Target, a DUF6927 domain-containing protein from Rhodobacterales: MGWLFNNRVPADIRAEIERLCTHNDEERSTRPIRICRDGSIWTVAAEMTLKNGSEVPDGYQPDENGKFTFGAVFRTRKDHGGWGYRLDEENVGPEFARAPKSLIDILSPTSSDWANSWRKRCLENAARRARRLKDGDVIRLDQALEFNDGRKRKHFKVIIEKPQGYTRARTVFQCVETGVTCRISGFRRRAWDAMSPVGDPTEAKAATGLEKGN

Starting nanobody, numbered sequentially: QVQLVESGGGLVQAGGSLRLSCAASRRLPFPYESAWFRQAPGKEREFVAKIGSGGGGITYGDSVKGRFTISRDNAEYLVYLQMDSLKPEDTAVYYCAARYFYSRSVGPERFYYWGQGTQVTVSS

Computed backbone of the complex, before any changes:
Amino acid sequence: MGWLFNNRVPADIRAEIERLCTHNDEERSTRPIRICRDGSIWTVAAEMTLKNGSEVPDGYQPDENGKFTFGAVFRTRKDHGGWGYRLDEENVGPEFARAPKSLIDILSPTSSDWANSWRKRCLENAARRARRLKDGDVIRLDQALEFNDGRKRKHFKVIIEKPQGYTRARTVFQCVETGVTCRISGFRRRAWDAMSPVGDPTEAKAATGLEKGN
Amino acid sequence: QVQLVESGGGLVQAGGSLRLSCAASRRLPFPYESAWFRQAPGKEREFVAKIGSGGGGITYGDSVKGRFTISRDNAEYLVYLQMDSLKPEDTAVYYCAARYFYSRSVGPERFYYWGQGTQVTVSS
Repeated sequence: MGWLFNNRVPADIRAEIERLCTHNDEERSTRPIRICRDGSIWTVAAEMTLKNGSEVPDGYQPDENGKFTFGAVFRTRKDHGGWGYRLDEENVGPEFARAPKSLIDILSPTSSDWANSWRKRCLENAARRARRLKDGDVIRLDQALEFNDGRKRKHFKVIIEKPQGYTRARTVFQCVETGVTCRISGFRRRAWDAMSPVGDPTEAKAATGLEKGN
Repeated sequence: QVQLVESGGGLVQAGGSLRLSCAASRRLPFPYESAWFRQAPGKEREFVAKIGSGGGGITYGDSVKGRFTISRDNAEYLVYLQMDSLKPEDTAVYYCAARYFYSRSVGPERFYYWGQGTQVTVSS
């Protein structure tokens, strides 16, 4: 478990993160140098300065001034009439790999396989978030959707349309196997891969029954 | 200097429970890590459990996994070890330890601050 609870939500959550990551004693100091937020997940780049005679943490090599930068994940949730929080090292599970490239780029190199896996996952997630869907793109969901016929399907064509009388475009998804269009609940949070057209874009269009658009 | 003081040790029957506490003389904030070790007569000091100051990084030694629970307070001064389903082989002096940065290494040489220990005796 490891969650810490209190009876009230801090008025300034960023300031609380700064306090939790700030320390100075006779052997070392720690301070946050960047804090980024994605929903209830905050990612911190913190700097440690080792003072004379202090041991170097496993997997890091401080610079000539005894400094190195490491990552931390601050997680929050509503609980017990207040809220709970948890501050973890950079090796937490994949759903918490939400740091932007700008934060990952300032972290010191490390030999920790867990930290490096987390950093790689953050960069992959950031790249995926930067992609924009285009009309005609074909995607594959990591988790298939179950349809009313009990079958599960994961391949969808993106259709971006602006019906007459509407002020902005909307995105719908067409099942590649059936041609049926639908909306995908929570799509922004779902994992998916872009598909290359299988040999011929006309074949994908013919399978769905759609004519060439515009 | 950080001083660590253990309490809560004592004599208990097999199958019983005890709760150990470790009080630090100052805050041990993130990224500090606290741990429990134990040493039975004639044996080397054995890793029992560790916890990071932010509540993460919880790890247990194989011999205590599922029976012991490590936890800590919000003020970052106290660490607890709840020991359930105690066995005679859990008889040892239990030591609180701390270090300034989390690590996967659990060797006692990686910890800088140590308490004096508290005796736990589990009778059959």

All structures and binding outcomes here are computed, not measured.

## Variant 1

Four CDR3 mutations come together: tyrosine 100 to lysine, tyrosine 102 to proline, serine 103 to aspartate and glycine 107 to glutamate. Tyr100 touches target Arg28, Glu55 and Pro57, and Tyr102 meets target Phe70, Gly71 and Glu89. The other two contribute little contact.

Predicted binding is improved, making this the running best. The binder shifts: Lys100 forms a salt bridge with target Glu27, and Pro102 rests against target Glu89. The charge pair may help, but no mutation is isolated.

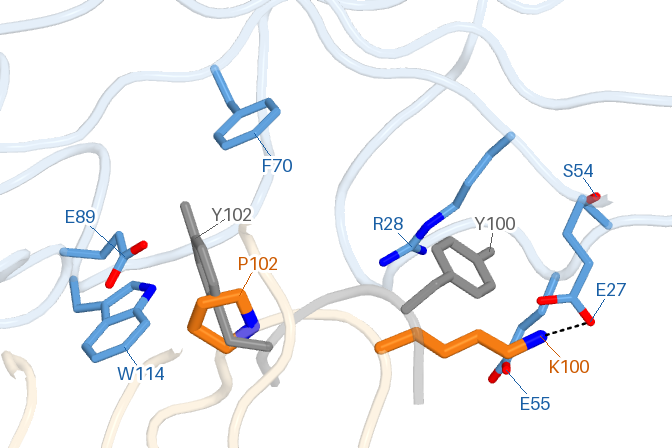
Tyrosine 100 to lysine and tyrosine 102 to proline (old gray, new orange) near target Glu27, Arg28 and Glu89 (blue). In every panel, a dashed line is a polar contact in that particular model; the text counts only contacts that most of the models share.

## Variant 2

Valine 106 to threonine alters a CDR3 residue with no stable target contact. The variant ranks higher and becomes the running best. Thr106 is also unengaged. Framework Asn74 gains a hydrogen bond to target Asn6, but the contacts offer no direct explanation.

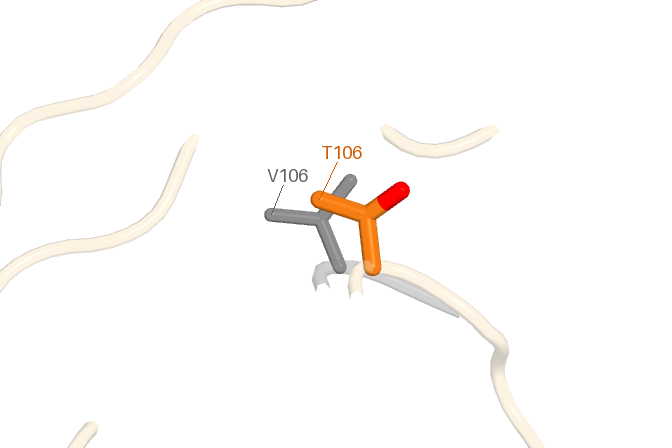
Valine 106 to threonine, with no target residue nearby.

## Variant 3

Glycine 54 to serine in CDR2 accompanies tyrosine 113 to arginine in CDR3. Gly54 shares a backbone hydrogen bond with target Leu87, while Tyr113 grazes target Glu27.

Predicted binding is greatly reduced. The binder moves, Ser54 only brushes target Tyr85, and Arg113 finds no partner. Lost hydrogen bonds to target Leu87, Asp88 and Phe5 may explain the drop.

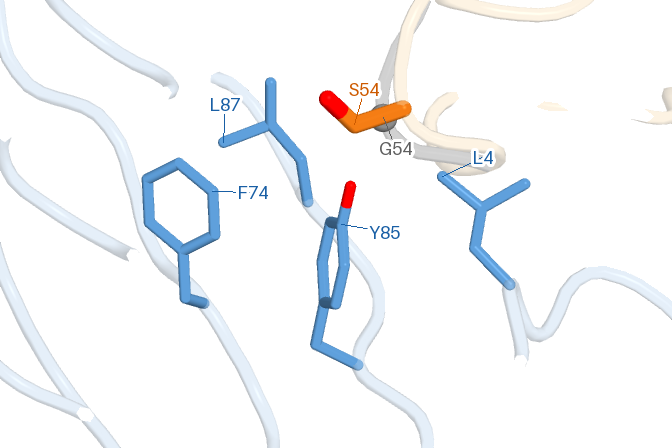
Glycine 54 to serine near target Tyr85 and Leu87.

## Variant 4

Glycine 54 to leucine is paired with phenylalanine 101 to histidine. Gly54 bonds to target Leu87, and Phe101 in CDR3 nestles among target Met48, Pro57, Tyr60, Phe68, Phe70 and Asn91.

The pair ranks far lower. Leu54 reaches target Leu20 and Phe74 but loses the backbone bond, and His101 retains only target Pro57. Polar histidine probably suits this largely hydrophobic pocket poorly.

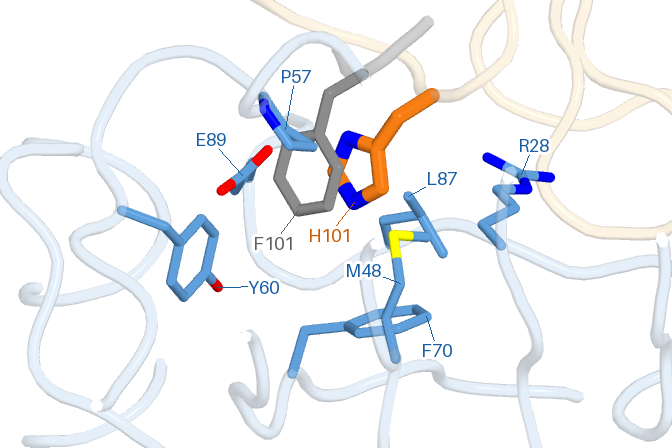
Phenylalanine 101 to histidine near target Met48, Pro57, Tyr60 and Phe70.

## Variant 5

Serine 53 to phenylalanine and glycine 55 to alanine change CDR2 residues that both skim target Leu4. This variant underperforms in silico. Phe53 meets target Phe74 and Ala55 meets target Trp118, but Gly54 loses its bond to target Leu87. Added bulk may displace the loop.

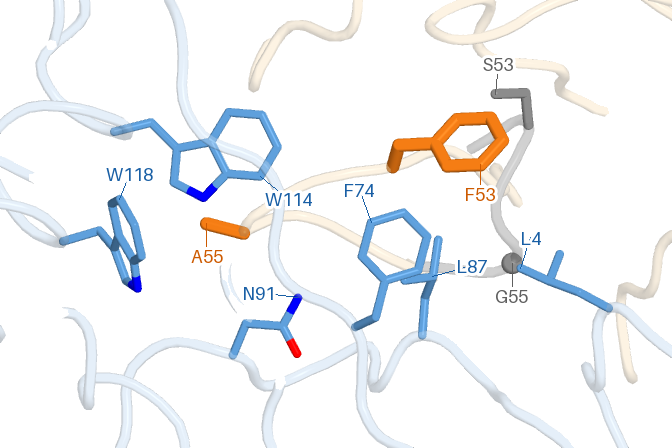
Serine 53 to phenylalanine and glycine 55 to alanine near target Phe74 and Trp118, with the old binder overlaid on the new pose.

## Variant 6

CDR1 receives phenylalanine 30 to leucine and tyrosine 32 to methionine. Phe30 sits among target Cys21, Ala46, Phe70, Ala72, Leu87 and Glu89, while Tyr32 grazes target Glu27 and Arg28.

The combination is predicted to be very harmful. No reliable complex emerges, so new contacts are unknown. Losing the well-enclosed Phe30 ring is a plausible cause.

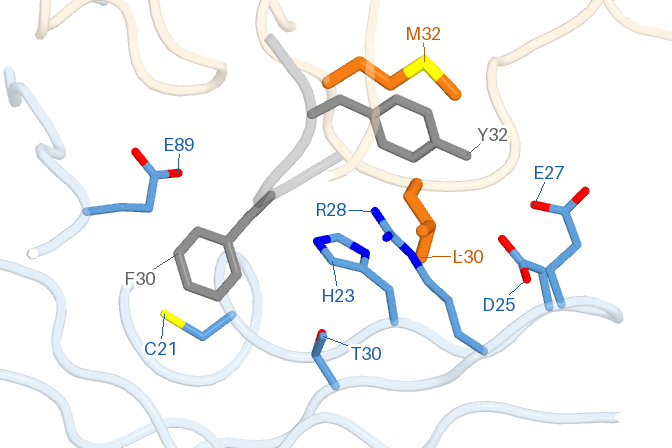
Phenylalanine 30 to leucine and tyrosine 32 to methionine, overlaid on the earlier pose near target Cys21 and Arg28.

## Variant 7

Phenylalanine 30 to glycine removes the side chain from that same pocket. The variant is predicted to bind far more weakly. It docks differently, with the Gly30 backbone hydrogen-bonded to target Asp58, suggesting that the ring anchors the earlier orientation.

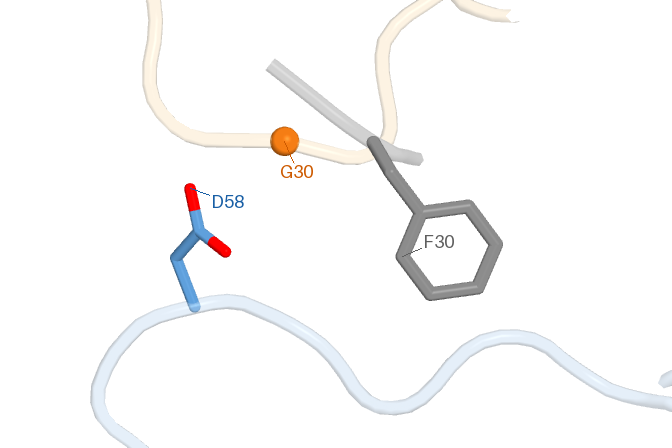
Phenylalanine 30 to glycine near target Asp58, with the old binder overlaid on the new pose.

## Variant 8

Glycine 54 to leucine, now alone, replaces the backbone partner of target Leu87. It ranks lower. Leu54 contacts target Leu20, Phe74 and Leu87, but the backbone bond disappears, as do the bonds from binder Asn74 to target Phe5 and Asn6. Hydrophobic contact apparently cannot compensate. The steeper fall in variant 4 suggests that His101 carries its own cost.

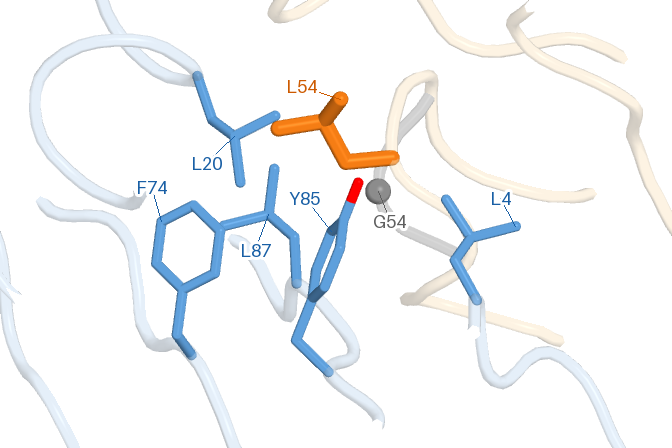
Glycine 54 to leucine near target Leu20, Phe74 and Leu87.

## Variant 9

Phenylalanine 30 to valine puts a short, branched side chain in place of the ring beside target Phe70 and Leu87. Predicted binding is sharply reduced, and the binder cannot be placed reliably. As with leucine and glycine, the replacement probably cannot fill the pocket.

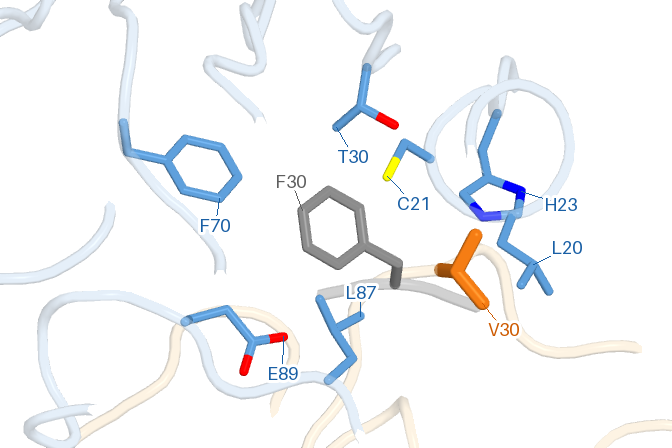
Phenylalanine 30 to valine, overlaid on the earlier pose near target Cys21, Phe70 and Leu87.

## Variant 10

The mutations are lysine 100 to glutamate and proline 102 to lysine. Lys100 engages target Glu27 and Arg28, and Pro102 meets target Glu89, Asn91 and Val92.

The variant underperforms badly in silico, and its docking is uncertain. Glu100 may repel target Glu27, and removing proline may loosen CDR3.

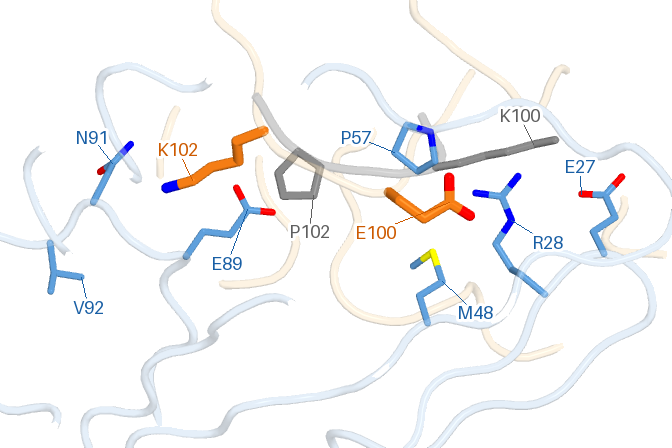
Lysine 100 to glutamate and proline 102 to lysine near target Glu27 and Glu89.

## Variant 11

Proline 31 to glycine in CDR1 joins lysine 100 to tyrosine, aspartate 103 to serine and glutamate 109 to arginine in CDR3. Pro31 lies against target Met48, Phe70 and Glu89, and Lys100 pairs with target Glu27. The others make little or no contact.

This set ranks much lower. Gly31 only skims target Glu89, while Tyr100 hydrogen-bonds to target Glu27 and touches target Arg28 and Glu55. Losing the proline packing and the salt bridge may both matter.

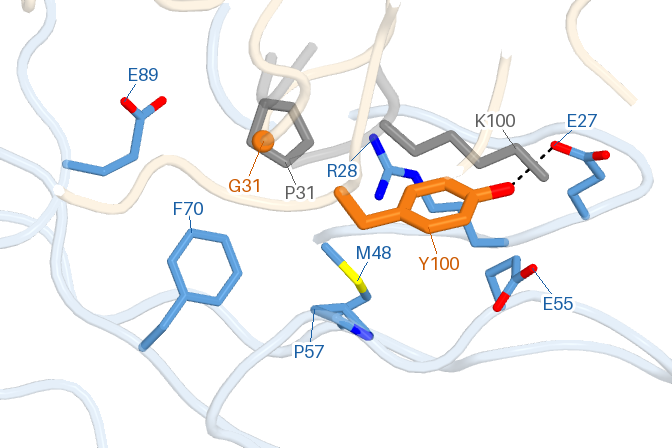
Proline 31 to glycine and lysine 100 to tyrosine near target Glu27, Met48 and Phe70.

## Variant 12

CDR3 takes serine 105 to aspartate and tyrosine 112 to arginine. Ser105 has no lasting contact, while Tyr112 leans on and hydrogen-bonds to target Glu55.

The variant is predicted to bind more tightly and becomes the running best. Arg112 forms a salt bridge with target Glu27, and Asp105 stays unengaged. The added attraction may outweigh the new proximity of binder Lys100 to the positive target Arg28, though neither mutation is tested alone.

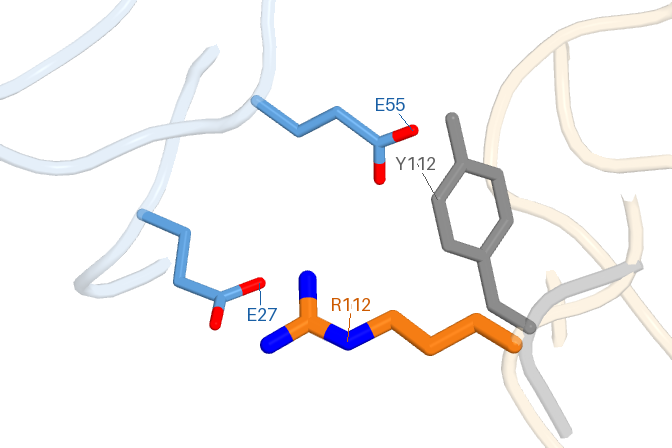
Tyrosine 112 to arginine near target Glu27 and Glu55.

## Variant 13

Phenylalanine 101 to methionine replaces the ring surrounded by target Met48, Pro57, Tyr60, Phe68 and Phe70. The mutation is predicted to be strongly harmful. Met101 keeps all these partners except Met48. Taken with histidine, this suggests that the pocket prefers a large, nonpolar ring.

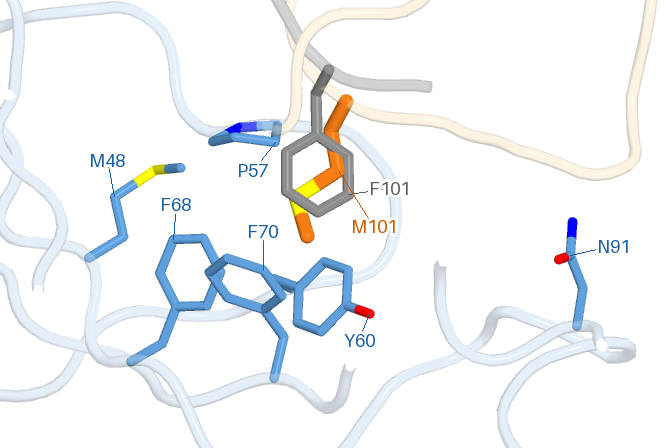
Phenylalanine 101 to methionine among target Met48, Tyr60, Phe68 and Phe70.

## Variant 14

Arginine 26 to tyrosine changes a CDR1 residue in glancing contact with target Asp25. The result ranks far lower. Tyr26 has no stable partner, and the repositioned binder loses contact with target Gly2 and Val92. Weaker attraction to nearby acidic residues is possible, but the contacts do not explain so large a drop.

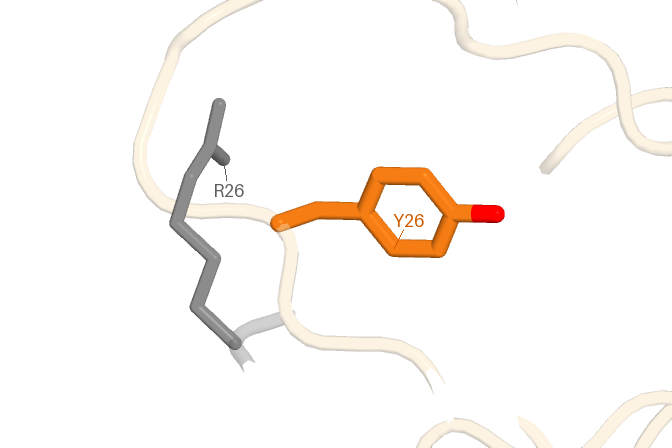
Arginine 26 to tyrosine, with the old binder overlaid on the new pose and no target residue nearby.

## Variant 15

This variant combines phenylalanine 30 to leucine, glycine 55 to alanine, lysine 100 to arginine and arginine 104 to leucine. Phe30 fills its pocket, Gly55 brushes target Leu4, Lys100 pairs with target Glu27, and Arg104 in CDR3 rests on target Trp114.

Predicted binding is severely reduced, with no dependable complex to inspect. This fits the other Phe30 replacements, although any of the mutations could contribute.

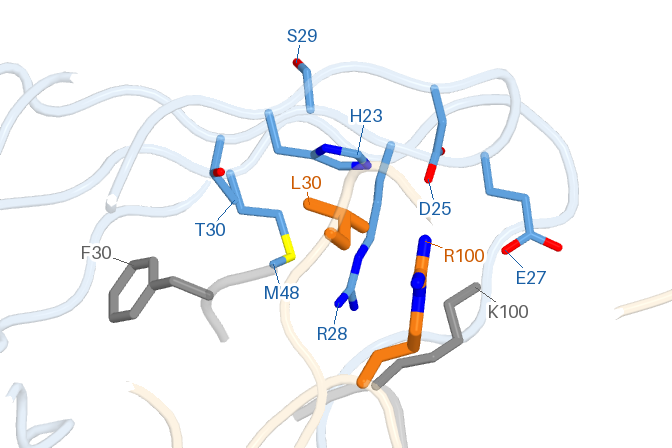
Phenylalanine 30 to leucine and lysine 100 to arginine, overlaid on the earlier pose near target His23, Glu27 and Arg28.

## The final design

Variant 12 is the overall best and ranks far higher than the start. It carries Lys100, Pro102, Asp103 and Glu107 from variant 1, Thr106 from variant 2, and its own Asp105 and Arg112.

Final sequence: QVQLVESGGGLVQAGGSLRLSCAASRRLPFPYESAWFRQAPGKEREFVAKIGSGGGGITYGDSVKGRFTISRDNAEYLVYLQMDSLKPEDTAVYYCAARKFPDRDTEPERFRYWGQGTQVTVSS

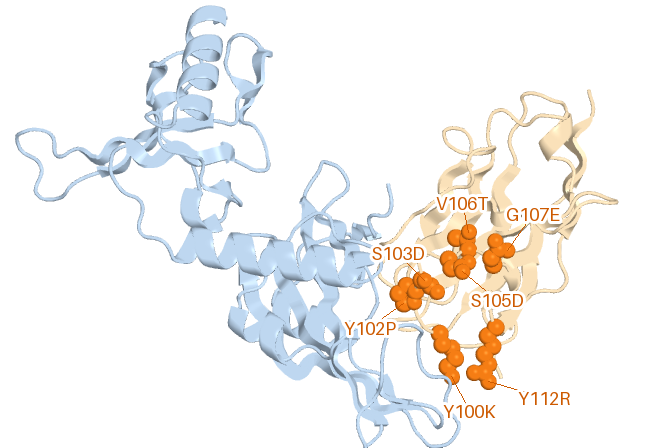
The final complex, with the target pale blue, the binder pale orange and mutated side chains as orange spheres.

## What the target wants

The predictions favor two aromatic anchors on the binder: Phe30 against target Cys21, Phe70 and Leu87, and Phe101 among target Met48, Tyr60 and Phe68. Pro31 adds packing beside them. In CDR2, they favor Gly54 with small neighbors, preserving the backbone bond to target Leu87. In CDR3, they favor positive side chains at 100 and 112 facing target Glu27, along with Pro102, although this evidence comes from combined mutations.

The predictions argue against shrinking either anchor, adding bulk at binder positions 53 to 55, or exchanging Arg26 for tyrosine. Less certainly, they also disfavor a negative charge at binder position 100.